Editing a minibinder against an SRPBCC family protein

The target is an SRPBCC family protein from Actinomycetota, modeled with this sequence: MAESVKDSIDISATAEEIFDVATDFEKYPEWNPQIKKVKILETDEDGYATEVWFEVDAKVRKVKYTLEYDYSKWPKGYSWKLVEGDVKKLSGSYKFDEFEDVTDVTYQLSIDPGFSVPGFLKRQGEKQIVKGALEDLKKRVEKG

The starting binder has this sequence: DEEEEIDFSKEGFESPGFIERNRAIAERYYRRAVRSGELSEEELESFEEAFYRFLAIVLAFLNQ

In silico complex, binder last:
Amino acid sequence: MAESVKDSIDISATAEEIFDVATDFEKYPEWNPQIKKVKILETDEDGYATEVWFEVDAKVRKVKYTLEYDYSKWPKGYSWKLVEGDVKKLSGSYKFDEFEDVTDVTYQLSIDPGFSVPGFLKRQGEKQIVKGALEDLKKRVEKG
Amino acid sequence: DEEEEIDFSKEGFESPGFIERNRAIAERYYRRAVRSGELSEEELESFEEAFYRFLAIVLAFLNQ
């Protein structure tokens, strides 16, 4: 079973506001500087992007991947999984638990890179990914 | 005892000598994993490529 990493943060916004920021994929390069290209490949009837391609400049090489998104739990969260790309498997989710003017945002991520990485090292990297994503989302939502 | 950690933050990634320093740390973790039976000698032999690919994945998702 692939391990997953999760963490949570409180964001001073409604679940719908956070959802809209997190799914505005074409604006990702404005607050995720390593993301160089984003292409919306498919959208649903409501205009939400259901399949998105990313190209990221990861300094030592470029990383490319396509994710498929599931919005069936809108606005309380959404999930995604890898269609294809530079990892073997990837899945994740956001859960938005709104209470009054604050939302508890939980981010869960599972990555199978497709090659061997010592588990302790893999956990270090995954923990930083989750922490960084939550902090940057909070910053983007609350500053905007 | 205290394990050396790789600073996977943007600040860490931008520090001088990041690649060289973290290669050395990664090699020690790969060797430890072989000694414990987690990885094979073959996986250690190719550790650099695996580690650099892992760094790229971490950075790619760091601010997602």

All structures and effects on binding described here are computed predictions, untested by experiment.

The first variant has histidine in place of Phe8, serine in place of Glu49 and histidine in place of Leu59. In the starting binder, which serves as the template, Phe8 rests on target Gln124, Gly125 and Gln128, Glu49 forms a salt bridge with target Arg61, and Leu59 touches target Ala58 and Lys59. So edited, the binder is predicted to bind far less readily. No reliable bound arrangement emerges, plausibly because two hydrophobic side chains and a charge pair are removed together.

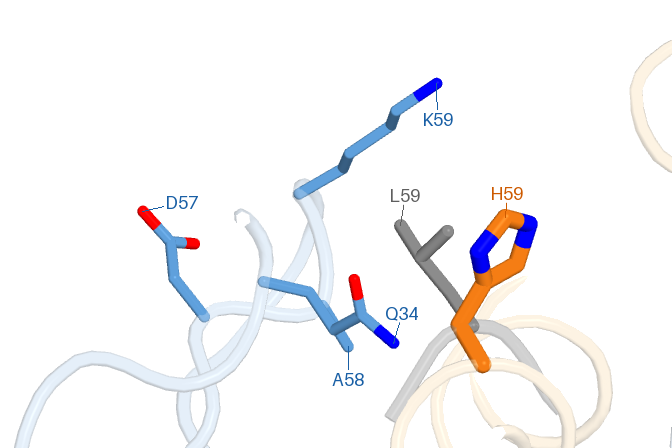
Histidine (orange) in place of binder Leu59 (gray), with target Gln34, Asp57, Ala58 and Lys59 in blue. Each close-up shows one of several predicted models, with close polar atoms joined by dashes; the text counts only contacts that most of the models share.

The next variant has aspartate in place of Glu3, which grazes target Phe120, and alanine in place of Glu5, which lies against target Gln124. Its predicted binding is judged about equal to that of the template, which stays unchanged. Both contacts fade, and binder Asn63 loses a backbone hydrogen bond to target Asn32. Neither glutamate appears to contribute much.

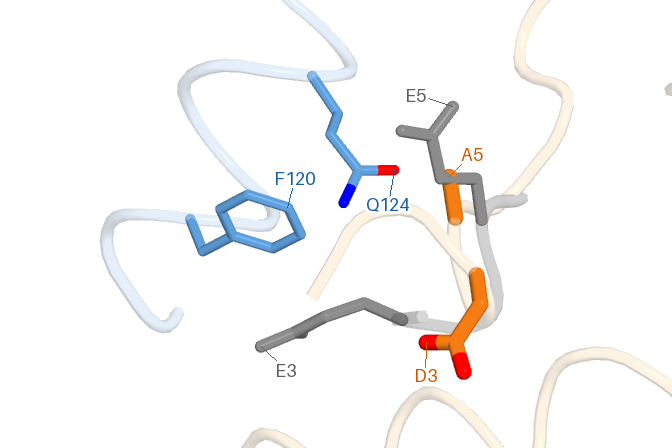
Aspartate and alanine in place of binder Glu3 and Glu5, with target Phe120 and Gln124.

Binder Tyr29 touches target Pro118 and Phe120, while binder Ala60 meets target Val56 and Val63. In silico, lysine in place of Tyr29 with arginine in place of Ala60 should lower affinity. Lys29 keeps only target Phe120, and Arg60 lies among target Phe54, Val56 and Tyr65. Placing a charge among these largely nonpolar strand residues is probably costly, although the edits are not tested separately.

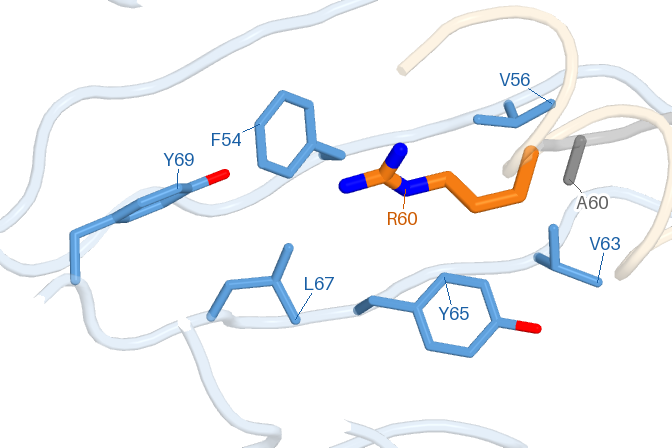
Arginine in place of binder Ala60, with target Phe54, Val56, Val63 and Tyr65.

Phenylalanine in place of Ile6 comes with arginine in place of Glu49. Ile6 touches target Leu121 and makes a backbone hydrogen bond to target Gln124, while Glu49 pairs with target Arg61. Given these edits, predicted binding drops. Phe6 keeps the leucine contact but loses the hydrogen bond, and Arg49 finds no lasting partner, as expected when a positive charge replaces the acidic half of a salt bridge.

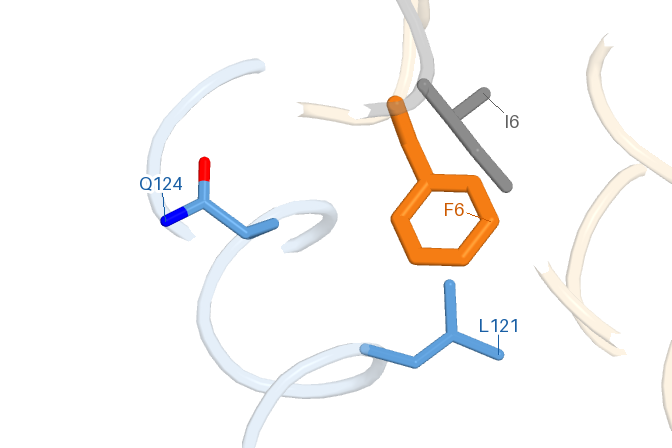
Phenylalanine in place of binder Ile6, with target Leu121 and Gln124.

Another variant puts phenylalanine in place of Leu39, a loop residue against target Pro118, and valine in place of Leu62, which meets target Gln128 and Ile129 from the third helix. Against the template, modeled binding is far weaker. The binder cannot be placed with confidence, so new contacts are unknown. The ring may crowd the loop, and valine is shorter and less suited to a helix than leucine.

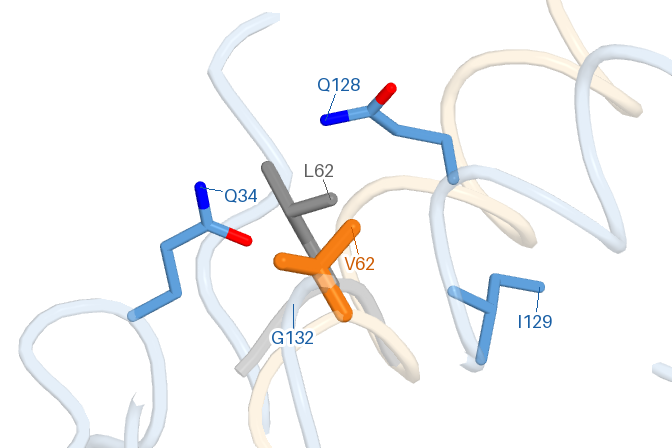
Valine in place of binder Leu62, with target Gln34, Gln128, Ile129 and Gly132.

Next come tyrosine in place of Glu5, which touches target Gln124, and asparagine in place of Ala50, which touches target Phe115. The binder is now predicted to bind more readily, and this variant becomes the template. Both contacts persist, and Tyr5 also reaches target Phe120. Elsewhere, binder Phe13 gains a backbone hydrogen bond to target Lys59, and binder Ile19 meets target Val60. The aromatic pairing may help, but neither edit can be credited alone.

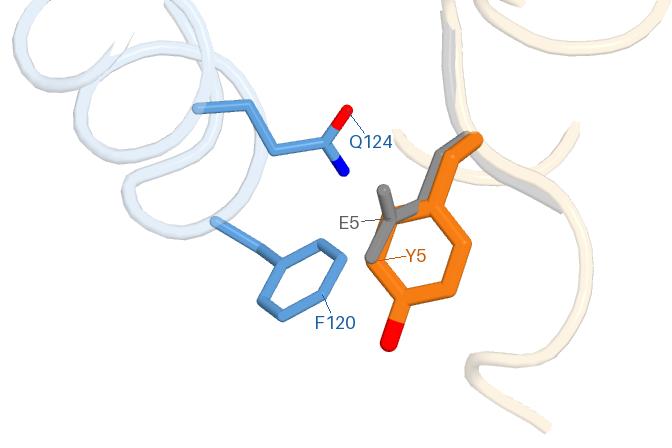
Tyrosine in place of binder Glu5, with target Phe120 and Gln124.

Binder Tyr52 only brushes target Val60 and Arg61, and binder Asn63 rests on target Asn32. A variant with lysine in place of Tyr52 and alanine in place of Asn63 is judged roughly equivalent in predicted binding and is not kept. Lys52 stays peripheral, while Ala63 touches target Asn32 and Ile35 and makes a backbone hydrogen bond to the former. Neither original side chain seems essential.

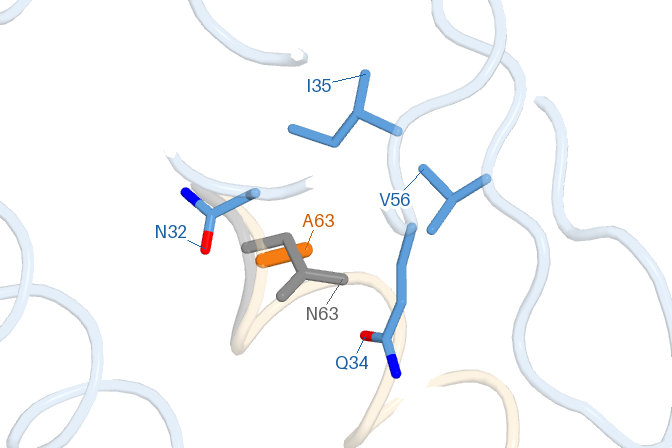
Alanine in place of binder Asn63, with target Asn32, Gln34, Ile35 and Val56.

In the binder's second helix, Tyr29 lies against target Phe120 and Leu121, while Tyr30 covers target Ser116, Val117 and Pro118 and hydrogen bonds to the serine's backbone. In silico, aspartate in place of Tyr29 with arginine in place of Tyr30 should sharply lower affinity. The model settles on no dependable complex. Two charged side chains are probably poor substitutes for rings on this mostly nonpolar surface.

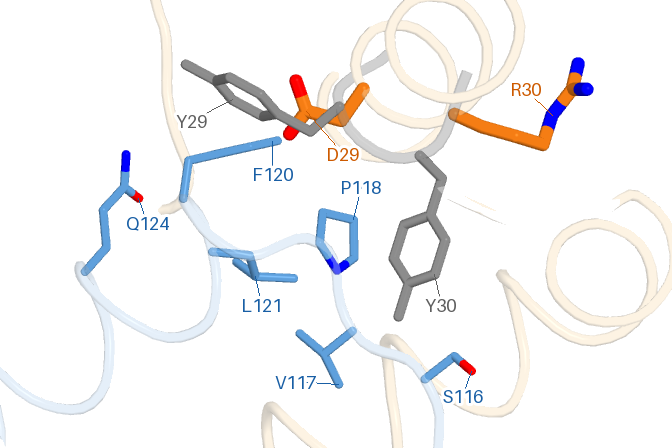
Aspartate and arginine in place of binder Tyr29 and Tyr30, with target Ser116, Val117, Pro118, Phe120 and Leu121.

Threonine in place of Tyr5 accompanies threonine in place of Ile57. Tyr5 touches target Phe120 and Gln124, and Ile57 nestles among target Val87, Ile111, Pro113 and Phe115. Predicted binding stays about level, and the template stands. Thr5 retains only target Gln124 and Thr57 only target Val87, while binder Phe61 gains target Leu67. The contacts do not explain why so much lost packing is tolerated.

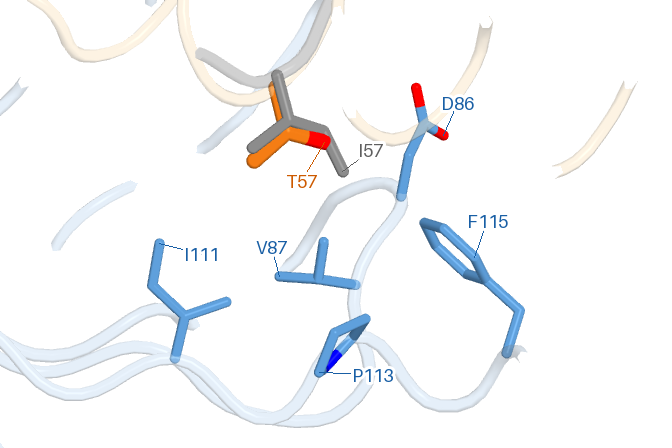
Threonine in place of binder Ile57, with target Val87, Ile111, Pro113 and Phe115.

The following variant has threonine in place of Leu39, which sits on target Pro118, and tyrosine in place of Asn63, which sits on target Asn32. Relative to the template, computed binding is weaker. Thr39 trades the proline contact for a hydrogen bond to target Ser116. Tyr63 meets target Asn32 and Gln34, while binder Leu59 loses that glutamine. Lost hydrophobic contact or added bulk could be responsible.

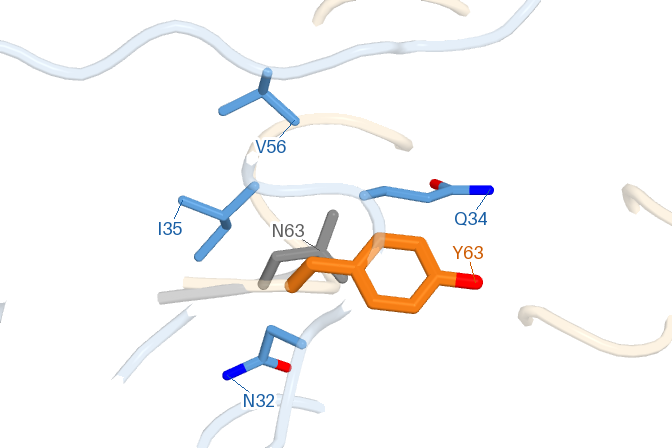
Tyrosine in place of binder Asn63, with target Asn32, Gln34, Ile35 and Val56.

Tryptophan in place of Phe13 is paired with valine in place of Phe54. Phe13 makes a backbone hydrogen bond to target Lys59, and Phe54 spans target Phe115, Val117, Leu121, Lys122 and Gly125. The binder is now expected to bind less readily. Trp13 leans on target Lys59, but Val54 reaches only target Phe115 and Val117. New backbone hydrogen bonds from the binder's N-terminal loop apparently cannot make up for the vacated space.

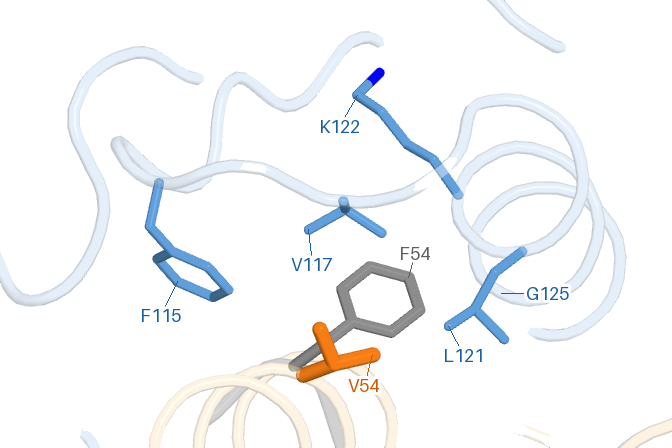
Valine in place of binder Phe54, with target Phe115, Val117, Leu121, Lys122 and Gly125.

Binder Val58 faces target Gly125 and Ile129, and binder Asn63 adjoins target Asn32. The variant with threonine in place of Val58 and leucine in place of Asn63 is judged worse in predicted binding. Thr58 keeps the same neighbors, and Leu63 adds target Gln34, so lost contacts are not the explanation. A hydroxyl may be unwelcome beside the isoleucine, or leucine may suit its polar neighbors poorly.

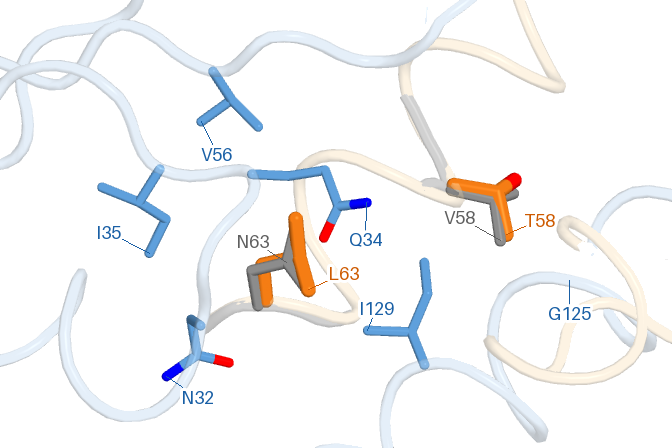
Threonine and leucine in place of binder Val58 and Asn63, with target Asn32, Gln34, Gly125 and Ile129.

The next edits are isoleucine in place of Tyr5, asparagine in place of Tyr30 and tyrosine in place of Arg53. Tyr5 touches target Phe120 and Gln124, Tyr30 holds the target loop from Ser116 to Pro118, and Arg53 lies on target Phe115 near the like charge of target Arg61. In silico, these edits should greatly lower affinity. Ile5 and Asn30 scarcely reach the target, although Tyr53 engages target Arg61, Asp86 and Phe115. Since threonine at position 5 is tolerated, the loss of Tyr30 is a likely contributor.

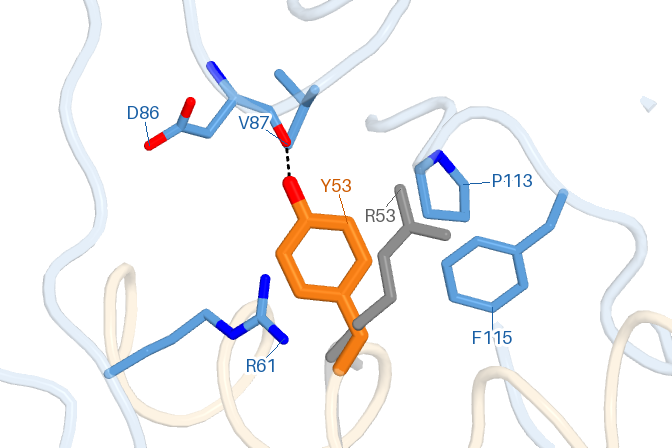
Tyrosine in place of binder Arg53, with target Arg61, Asp86 and Phe115.

Leucine in place of Glu4 is combined with glutamate in place of Tyr52 and isoleucine in place of Ala60. Glu4 skims target Gln124, Tyr52 skims target Val60 and Arg61, and Ala60 contacts target Val56 and Val63. Predicted binding rises, and all three edits pass into the template. Ile60 meets target Val63 and Tyr65, while Glu52 just reaches target Arg61. Backbone hydrogen bonds now link binder Leu4 to target Gln124, and binder Ile6 and Phe8 to target Gln128. Fuller nonpolar packing and a better seated loop may both contribute.

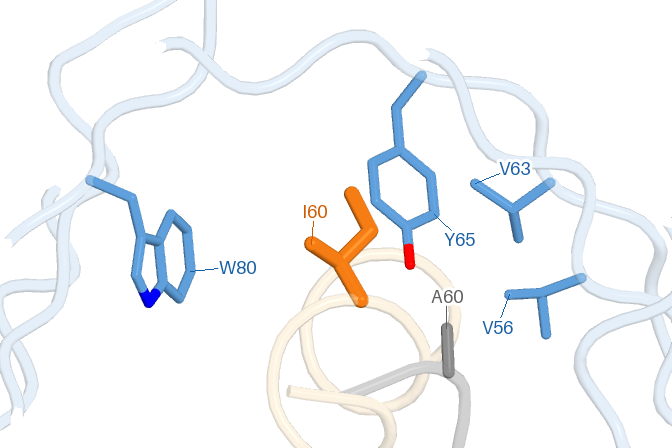
Isoleucine in place of binder Ala60, with target Val56, Val63, Tyr65 and Trp80.

Another variant has glutamate in place of Tyr5, leucine in place of Glu14 and alanine in place of Ile60. Tyr5 hydrogen bonds to target Gln128, Glu14 hydrogen bonds to target Gln34, and Ile60 rests on target Val63 and Tyr65. Against the template, modeled binding is weaker. Glu5 and Leu14 make only glancing contact, Ala60 falls short of the tyrosine, and the N-terminal loop loses its new backbone bonds. This fits a preference for isoleucine at position 60 without isolating it.

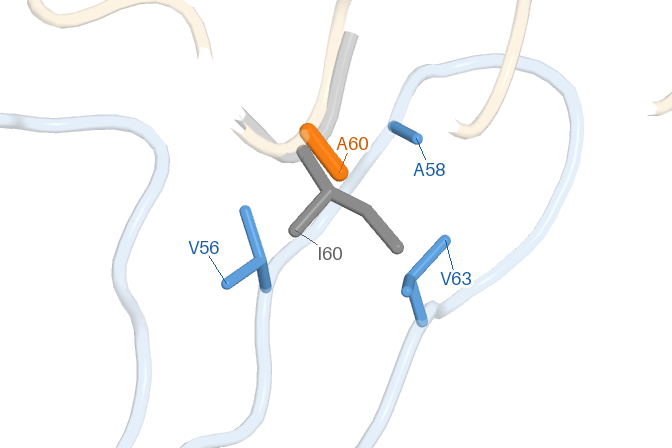
Alanine in place of binder Ile60, with target Val56, Ala58 and Val63 and the old binder laid onto the new pose.

Next come leucine in place of Phe13, which touches target Ala58 and Val60, and serine in place of Tyr29, which touches target Pro118, Phe120 and Leu121 and hydrogen bonds to target Gln124. The binder is now predicted to bind more readily, and both edits join the template. Leu13 keeps target Val60, while Ser29 makes little contact. Binder Leu4 and Ile6 settle onto target Phe120 and Leu121, respectively, suggesting that the N-terminal loop can take over the surface the tyrosine vacates.

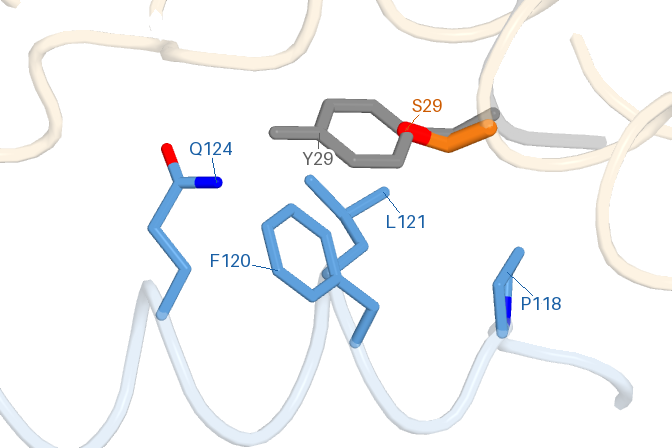
Serine in place of binder Tyr29, with target Pro118, Phe120, Leu121 and Gln124.

Binder Glu14 hydrogen bonds to target Gln34 and the backbone of target Lys59, binder Phe18 rests on target Val60, and binder Leu55 grazes target Arg61. The variant with arginine in place of Glu14, glycine in place of Phe18 and isoleucine in place of Leu55 is judged far worse in predicted binding. Arg14 brings a positive charge close to target Lys59, and the other two make no lasting contact. Repulsion, lost packing and a helix loosened by glycine are all plausible causes.

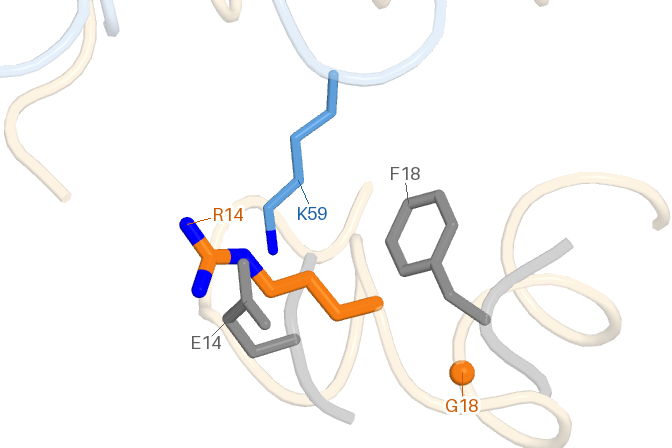
Arginine and glycine in place of binder Glu14 and Phe18, with target Lys59 and the old binder laid onto the new pose.

Binder Ser9 lightly touches target Gln128, and binder Arg35 has no consistent partner on the target. In silico, threonine in place of Ser9 with glutamate in place of Arg35 should lower affinity, so the template is retained. The new residues are as detached as the old, and binder Ile57 even gains target Val87. The contacts leave this result unexplained.

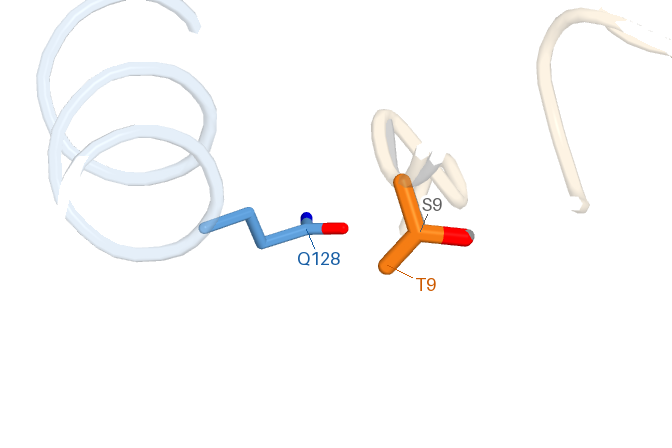
Threonine in place of binder Ser9, with target Gln128.

The best design overall carries Leu4, Tyr5, Leu13, Ser29, Asn50, Glu52 and Ile60. Its interface is modeled with confidence, and it is predicted to bind far better than the starting binder.

Its sequence is: DEELYIDFSKEGLESPGFIERNRAIAERSYRRAVRSGELSEEELESFEENFERFLAIVLIFLNQ

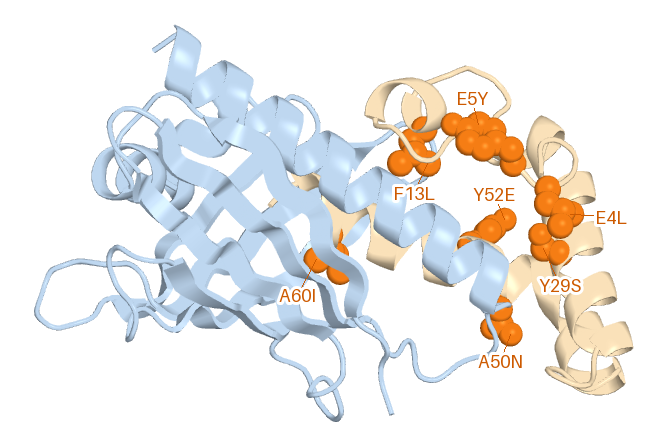
The final complex, with the target pale blue, the binder pale orange and side chains that differ from the start as orange spheres.

The predictions favor a binder whose third helix presents a broad hydrophobic face. This means a large ring at position 54 against target Val117 and Lys122, nonpolar Val58 and Leu62 against target Ile129, Leu59 against target Val56 and Ala58, and isoleucine at position 60 against target Val63, Tyr65 and Trp80. Binder Phe61 also packs extensively, though it is never edited. Around this core, they favor Tyr30 and Leu39 on the target loop from Ser116 to Pro118, Phe18 on target Val60, and an acidic residue at position 14 near target Gln34 and Lys59. In the N-terminal loop, hydrophobic residues at positions 4, 6 and 8 cover target Phe120 and Leu121, with backbone hydrogen bonds to target Gln124 and Gln128.

Because the edits come in groups, each preference is an inference. Small side chains appear acceptable at binder positions 29 and 63. The predictions argue against positive charge at positions 14, 49 and 60, bulky replacements at position 63, loss of the rings at positions 30 and 54, and polar side chains at positions 58 and 59.